Substitutions in a minibinder against a Rhodobacterales cupin domain protein

The target is a cupin domain protein from Rhodobacterales.

Target sequence: MYKTITKAVLALLLSSTLAFAHDGERPTEHKGVSVSDRNALELGAQIPAMEGFQVRIRTVTVEPGGIVAAHDHSTRPGAYFVVRGDGINEYRADGTKVLVPAGTAVLEGREVDHWIVNEGGEAVFFVFDIVPVE

Starting binder sequence: MEEELLIEVEFELPVEKLDAEFTVKQTKYSDNDDFTIYAEQLPDDDLDENTDRLLFKISYENVTLPFLLVYNKKTNKYRIKVYATENEQ

All structures and binding changes here are computed predictions, not measurements.

The first mutant is Phe11Tyr/Phe35Tyr. Binder Phe11, in strand 1, rests on target Arg38 and Phe126, and binder Phe35, in strand 3, on target Pro77 and Arg110. The pair is predicted to enhance affinity and becomes the incumbent, the design on which further mutants are built. Tyr11 keeps target Phe126 and hydrogen-bonds to Asn39, while Tyr35 bonds to the target backbone at His73 and Arg110. The hydroxyls probably add polar contacts while the rings preserve packing, though their separate contributions are unknown.

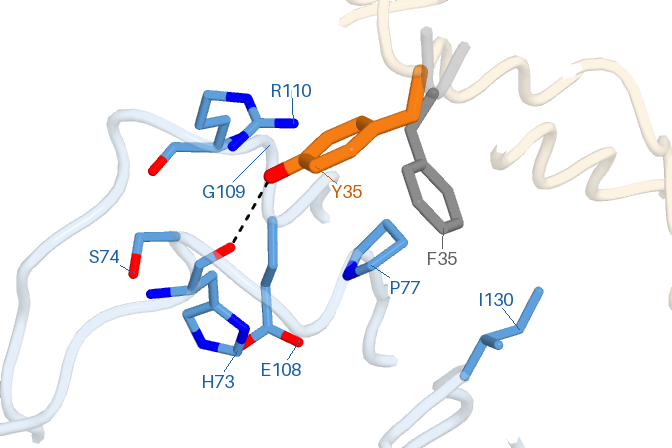
Phe35Tyr near target His73, Pro77 and Arg110, with the old side chain gray, the new one orange and target residues blue. Each close-up shows one of several predicted models, with close polar atoms joined by dashes; a bond that most other predictions lack is treated as absent in the text.

Leu18Phe/Tyr35Phe alters a loop leucine lying against target Phe81, Ala102 and Gly103, and removes the hydroxyl that reaches target His73 and Arg110. The modelled complex seems far more loosely bound. Phe18 adds target Val83, but Phe35 retains only Pro77, and binder Tyr29 loses target Arg110. A weaker hold around Arg110 may be responsible, as may the extra bulk at position 18.

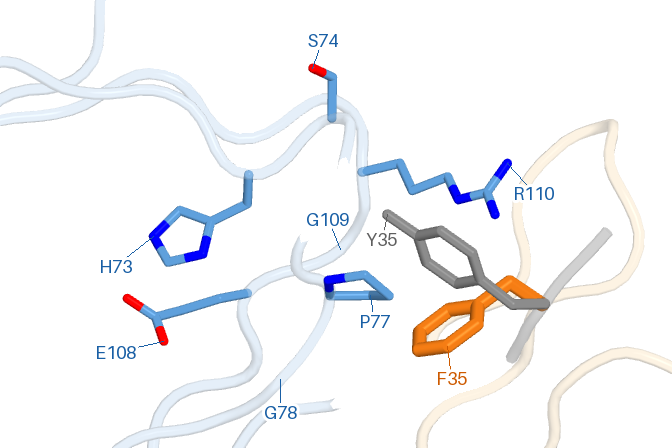
Tyr35Phe near target His73, Pro77, Gly109 and Arg110.

Thr27Glu/Ser30Gln changes a loop threonine that grazes target Leu107 and a strand 2 serine with no lasting partner. This form is predicted to grip the target more tightly and becomes the incumbent, carrying Tyr11 and Tyr35 along. Neither new side chain gains a contact, so direct interactions do not explain the gain. Binder Asp31 no longer sits close to target Glu111, which may ease repulsion between the acids.

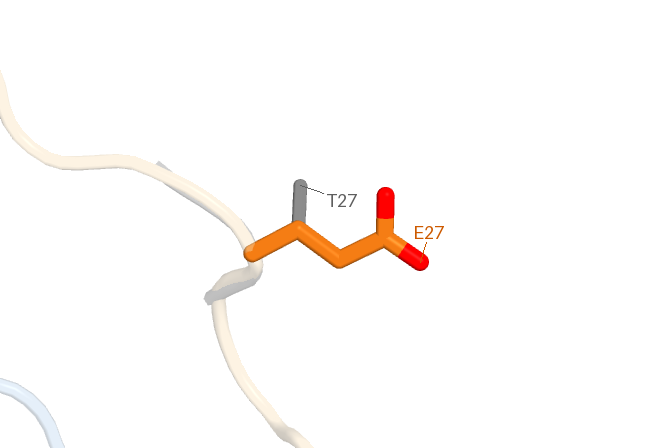
Thr27Glu, with no target residue near enough to draw.

Ile7Val/Thr23Ser trims a strand 1 residue touching target Leu41 and Ile57 and a loop residue whose backbone pairs with target Gly103 and Ala105. Against the incumbent, it is predicted to be a poorer binder. Ser23 keeps the pairing and adds a hydrogen bond to target Thr104, whereas Val7 no longer reaches Ile57. Reduced hydrophobic packing is a plausible cause.

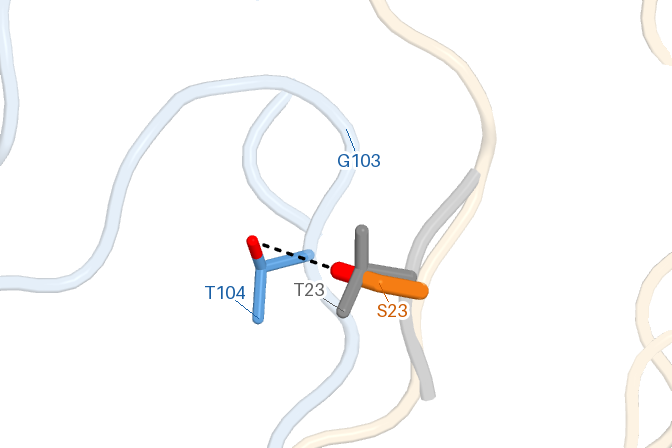
Thr23Ser beside target Gly103 and Thr104.

Val9Ala/Tyr11Asn falls in strand 1, where Val9 brushes target Asn39 and Tyr11 bonds to it while lying against target Asp37 and Phe126. Introducing the pair sharply decreases predicted affinity. Ala9 touches target Ile57, but Asn11 lacks the bond to Asn39, and the salt bridge from binder Glu16 to target Arg84 disappears. A short amide probably cannot supply both the reach and the surface of tyrosine.

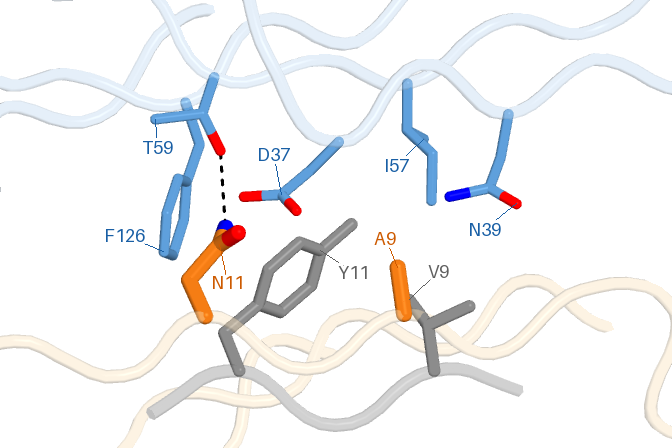
Tyr11Asn and Val9Ala among target Asp37, Asn39, Ile57 and Phe126.

Leu5Phe/Val9Ile enlarges two strand 1 residues, Leu5 having no stable target contact and Val9 only a marginal one with target Asn39. The mutant is predicted to roughly preserve affinity, and the incumbent stays. Ile9 settles against Asn39, while Phe5 finds no partner. Added nonpolar bulk seems to offer little at these peripheral positions.

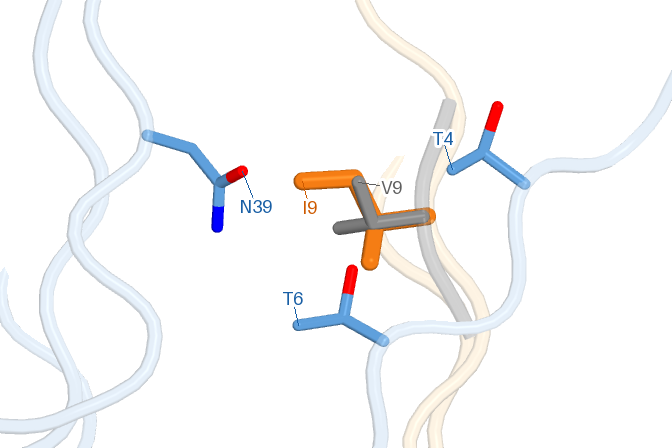
Val9Ile near target Thr4, Thr6 and Asn39.

In Ile37Leu/Phe56Val, the strand 3 isoleucine starts against target Pro77, Gly78, Leu107 and Glu108, and the strand 4 phenylalanine against target Ala79, Ala105 and Phe128. The modelled complex seems about as tightly bound, and neither substitution is kept. Leu37 holds most of the old contacts, while Val56 keeps only target Phe128. Binder Leu54 now touches target Ala105, so neighbouring hydrophobic residues may compensate for the missing ring.

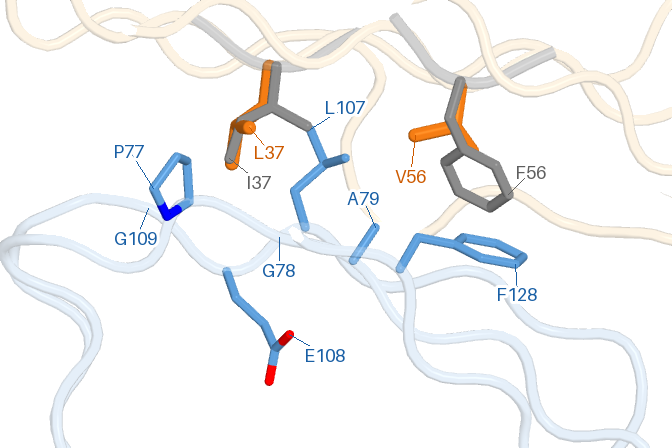
Ile37Leu and Phe56Val near target Pro77, Ala79, Leu107 and Phe128.

Val9His/Thr23His replaces the valine beside target Asn39 and the threonine paired with target Gly103 and Ala105. This form is expected to grip the target far less tightly. His23 preserves the backbone pairing. His9 hydrogen-bonds to target Asn39, but binder Tyr11 loses its own bond there, and binder Leu18 leaves target Phe81. The histidines may be making their contacts at the expense of more useful ones.

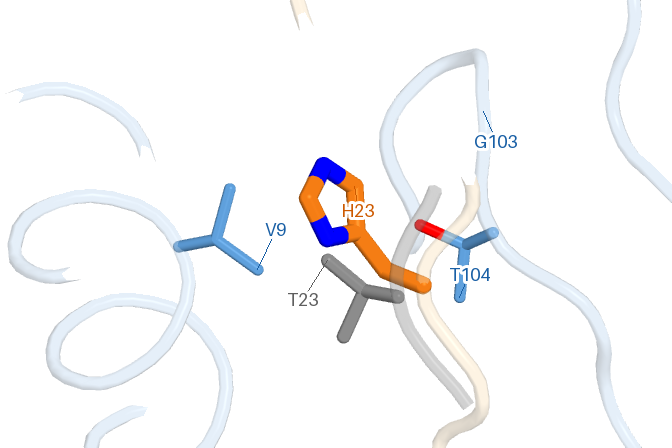
Thr23His near target Val9, Gly103 and Thr104, with the old binder laid onto the new pose.

Ile37Leu/Tyr60Arg revisits the isoleucine by target Pro77 and Leu107 and replaces a strand 4 tyrosine that contacts target Phe53, Thr75, Pro77, Ile130 and Pro132. Predicted binding is essentially unchanged, so the incumbent stands. Leu37 keeps only target Leu107, and Arg60 lies along target Met50 and Phe53. Binder Tyr35 loses its hydrogen bonds, suggesting that they are not indispensable. New packing by binder Leu54, Phe56 and Ile58 may offset these losses.

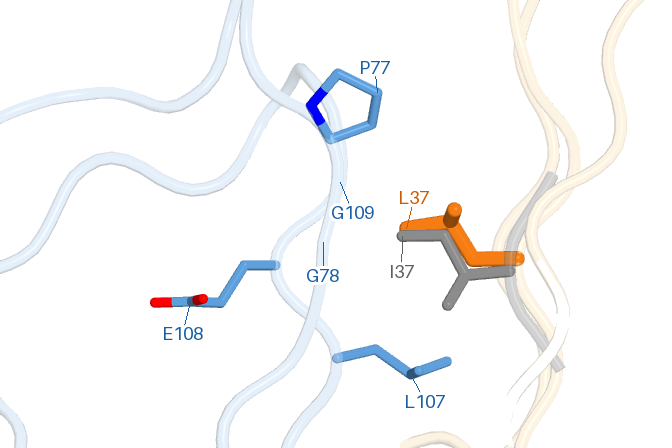
Ile37Leu near target Pro77, Gly78, Leu107 and Glu108.

Gln26Met/Asp31Asn changes a loop glutamine resting on target Leu107 and a strand 2 aspartate salt-bridged to target Arg110. Introducing them decreases computed affinity. Met26 shifts to target Arg92 and Val98, and neutral Asn31 has no lasting partner. Either the missing charge pair or the changed loop contacts could account for the decline.

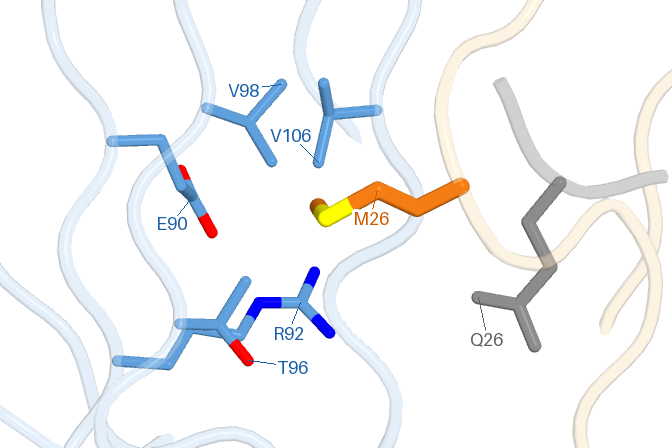
Gln26Met near target Glu90, Arg92 and Val98, with the old binder laid onto the new pose.

Leu6Val/Glu27Val affects a strand 1 leucine against target Leu41 and Gln46 and the loop glutamate that skims target Leu107. The mutant is predicted to lower affinity greatly. Val6 only grazes target Gln46 and Ile47, and Val27 has no consistent contact. The links from binder Tyr11 to target Asn39 and binder Glu16 to target Arg84 also break. Shortening residue 6 may unseat strand 1, although losing the charge at 27 could matter too.

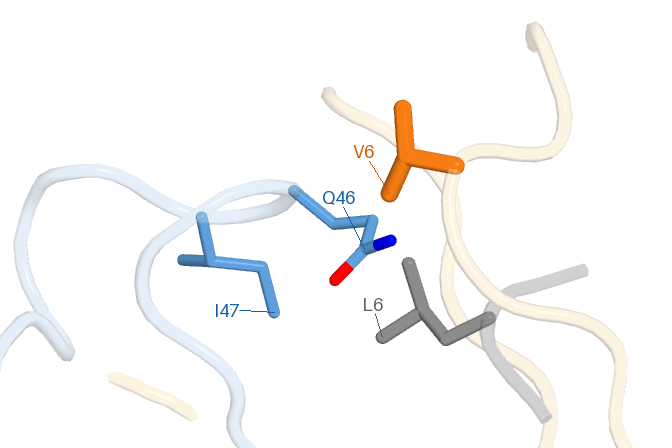
Leu6Val beside target Gln46 and Ile47, with the old binder laid onto the new pose.

Glu16Gln/Leu54Phe neutralizes the loop glutamate paired with target Arg84 and enlarges a strand 4 leucine touching target Phe81. The modelled complex seems much more loosely bound. Phe54 still meets Phe81, but Gln16 makes no stable contact. Loss of the salt bridge is the likelier reason, since an amide cannot offer arginine an opposite charge, though crowding by Phe54 is not excluded.

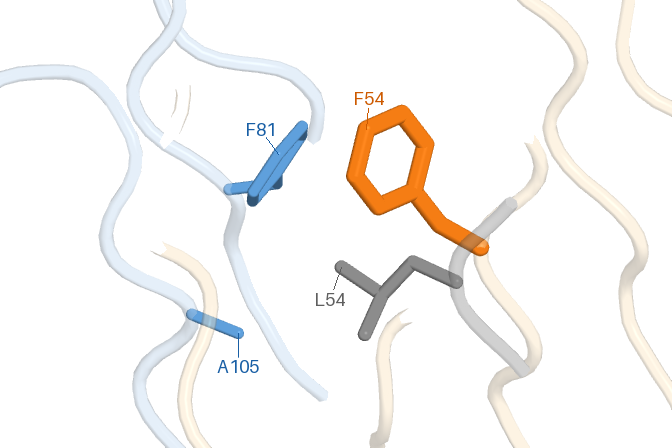
Leu54Phe beside target Phe81 and Ala105.

Ile37Ala/Phe56Glu changes the residues covering target Pro77, Gly78, Ala79, Ala105, Leu107 and Phe128. This form is predicted to grip far less tightly. It cannot be placed reliably on the target, so its contacts are unknown. Leucine and valine are tolerated at these same positions, which suggests that the patch accepts reshaped hydrophobic groups but not a cavity combined with a buried charge.

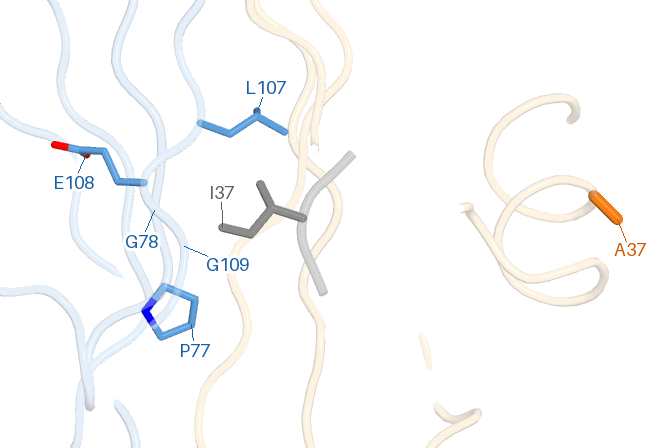
Ile37Ala near target Pro77, Gly78 and Leu107, with the mutant laid onto the incumbent's pose.

Thr23Phe/Leu65Tyr puts rings at the loop position paired with target Gly103 and Ala105 and at a strand 5 position among target Leu43, Met50, Val55 and Ile130. The result is predicted to be a far poorer binder than the incumbent. No dependable binding arrangement emerges, so contacts cannot settle the cause. Tyrosine may be too large and polar for the site that leucine fills, and Phe23 may disturb its loop.

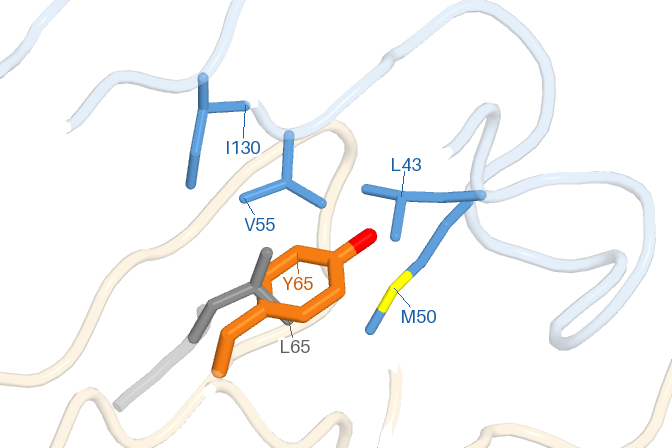
Leu65Tyr among target Leu43, Met50, Val55 and Ile130, with the mutant laid onto the incumbent's pose.

Phe22Leu/Tyr29Gln removes a loop ring touching target Phe81 and a strand 2 ring that lies on target Gly109 and Arg110, bonding to the latter's backbone. Introducing the pair reduces predicted affinity. Leu22 keeps target Phe81, while Gln29 touches target Leu107 and bonds to the Gly109 backbone instead. The smaller side chains probably cover these surfaces less well.

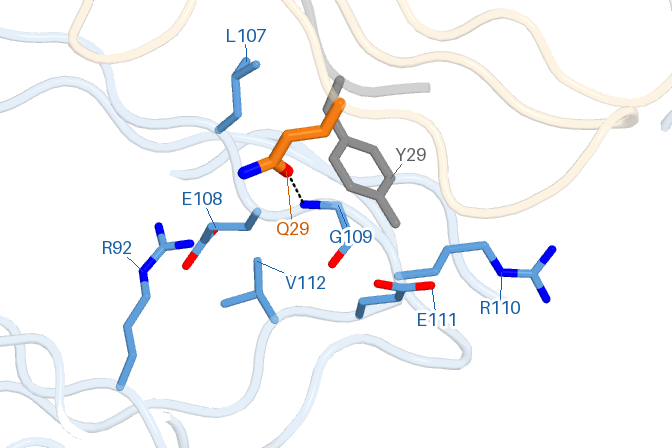
Tyr29Gln near target Leu107, Gly109 and Arg110.

In Leu18Met/Lys25Arg, the loop leucine starts against target Phe81, Ala102 and Gly103, while the lysine touches target Thr104 and pairs its backbone with Ala105. The mutant is computed to be roughly affinity-preserving and is not carried forward. Met18 keeps its neighbours and adds target Val83. Arg25 forms a salt bridge with target Glu90 but also approaches target Arg92, so attraction and repulsion may cancel.

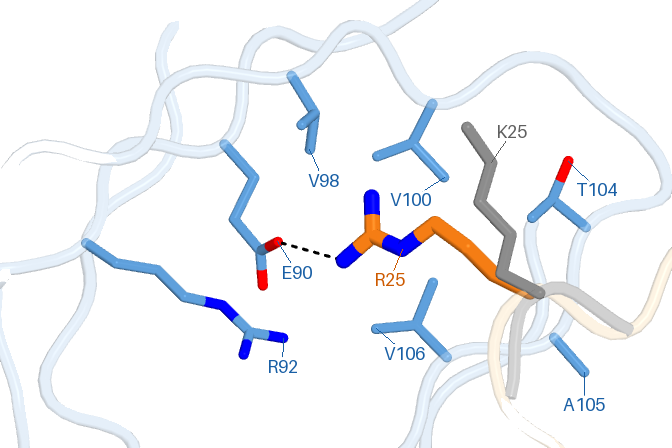
Lys25Arg near target Glu90, Arg92, Val98 and Ala105.

Glu16Ala/Leu18Ile alters the loop that engages target Arg84, Phe81, Ala102 and Gly103. The predicted complex seems far more loosely bound. Ala16 loses contact with the target, and Ile18 trades its earlier partners for target Val83. As with Gln16, a missing salt bridge accompanies a large drop, though branching close to the backbone may also spoil the fit at 18.

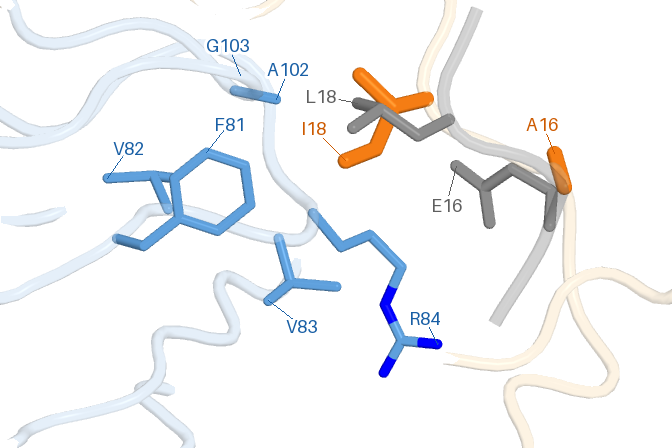
Leu18Ile and Glu16Ala near target Phe81, Val83, Arg84 and Ala102.

Lys25Ala/Tyr29Met removes the lysine side chain from target Thr104 and the tyrosine from target Gly109 and Arg110. This form is expected to grip less tightly. Ala25 keeps the backbone pairing with target Ala105, and Met29 touches target Leu107, Gly109 and Val112 without a hydrogen bond. Together with Gln29, this hints at a preference for tyrosine, although neither substitution is tested alone.

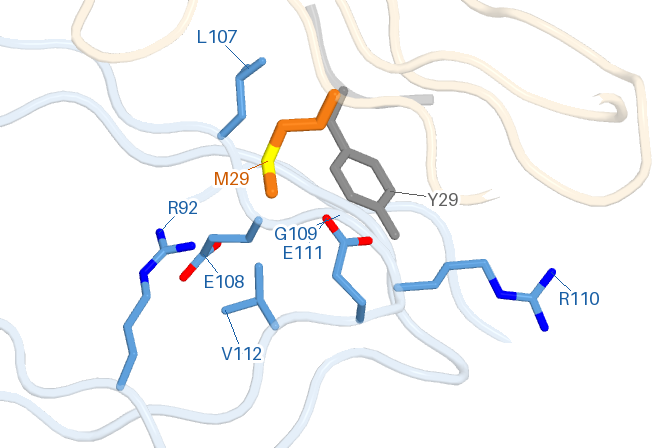
Tyr29Met near target Leu107, Gly109, Arg110 and Val112.

Ile80Met/Thr85Trp lies in strand 6, where Ile80 meets target Ile57, Phe126 and Phe128 and Thr85 just reaches target Met50. The pair is predicted to leave a poorer binder than the incumbent. Met80 loses target Phe126, Trp85 finds no stable partner, and binder Tyr11 loses its bond to target Asn39. Flexible methionine may fill this site less snugly than branched isoleucine.

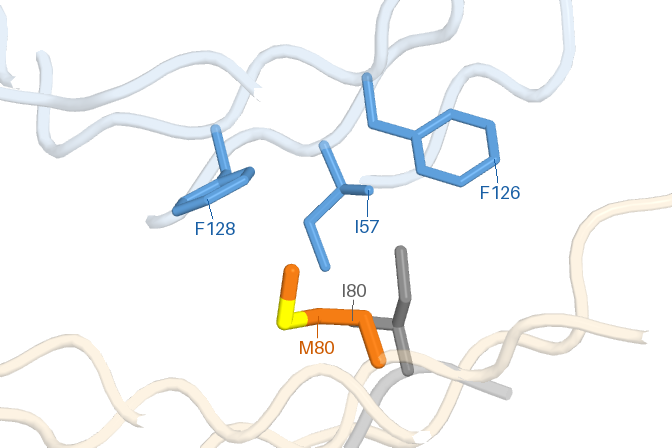
Ile80Met among target Ile57, Phe126 and Phe128.

The best design overall is Phe11Tyr/Thr27Glu/Ser30Gln/Phe35Tyr. It is predicted to bind far better than the starting design, and its interface is modelled with confidence.

Final binder sequence: MEEELLIEVEYELPVEKLDAEFTVKQEKYQDNDDYTIYAEQLPDDDLDENTDRLLFKISYENVTLPFLLVYNKKTNKYRIKVYATENEQ

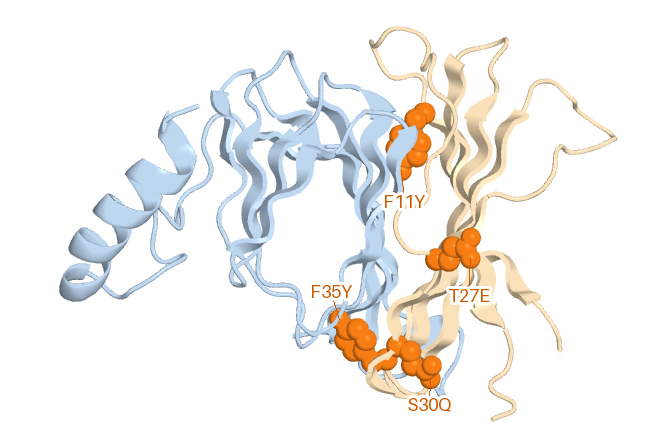
The final complex, with the target pale blue, the binder pale orange and the side chains that differ from the start as orange spheres.

The predictions favor a hydrophobic binder face over the target's strands. Binder Ile7 and Ile80 cover target Ile57, binder Leu18, Phe22 and Leu54 surround target Phe81, and binder Ile37, Phe56 and Leu65 meet target Leu107, Phe128 and Ile130. Some nonpolar exchanges are tolerated, including Met18, Leu37 and Val56, as is arginine at 60. Binder positions 23 and 25 pair with the target through their backbones.

Around that face, the predictions favor tyrosines at binder positions 11, 29 and 35, which combine packing with hydrogen bonds, and acids at 16 and 31 facing target Arg84 and Arg110. Every mutant seen to lose the Glu16 salt bridge is predicted to bind far more weakly. Binder Glu27 and Gln30 are favored as a pair, for unclear reasons.

Because substitutions come in pairs, the warnings about single positions remain inferences. The predictions argue against shortening binder residues 6, 7 or 11, neutralizing 16 or 31, replacing Tyr29 or Ile80, and pushing charge or polar bulk into the hydrophobic sites at 56 and 65.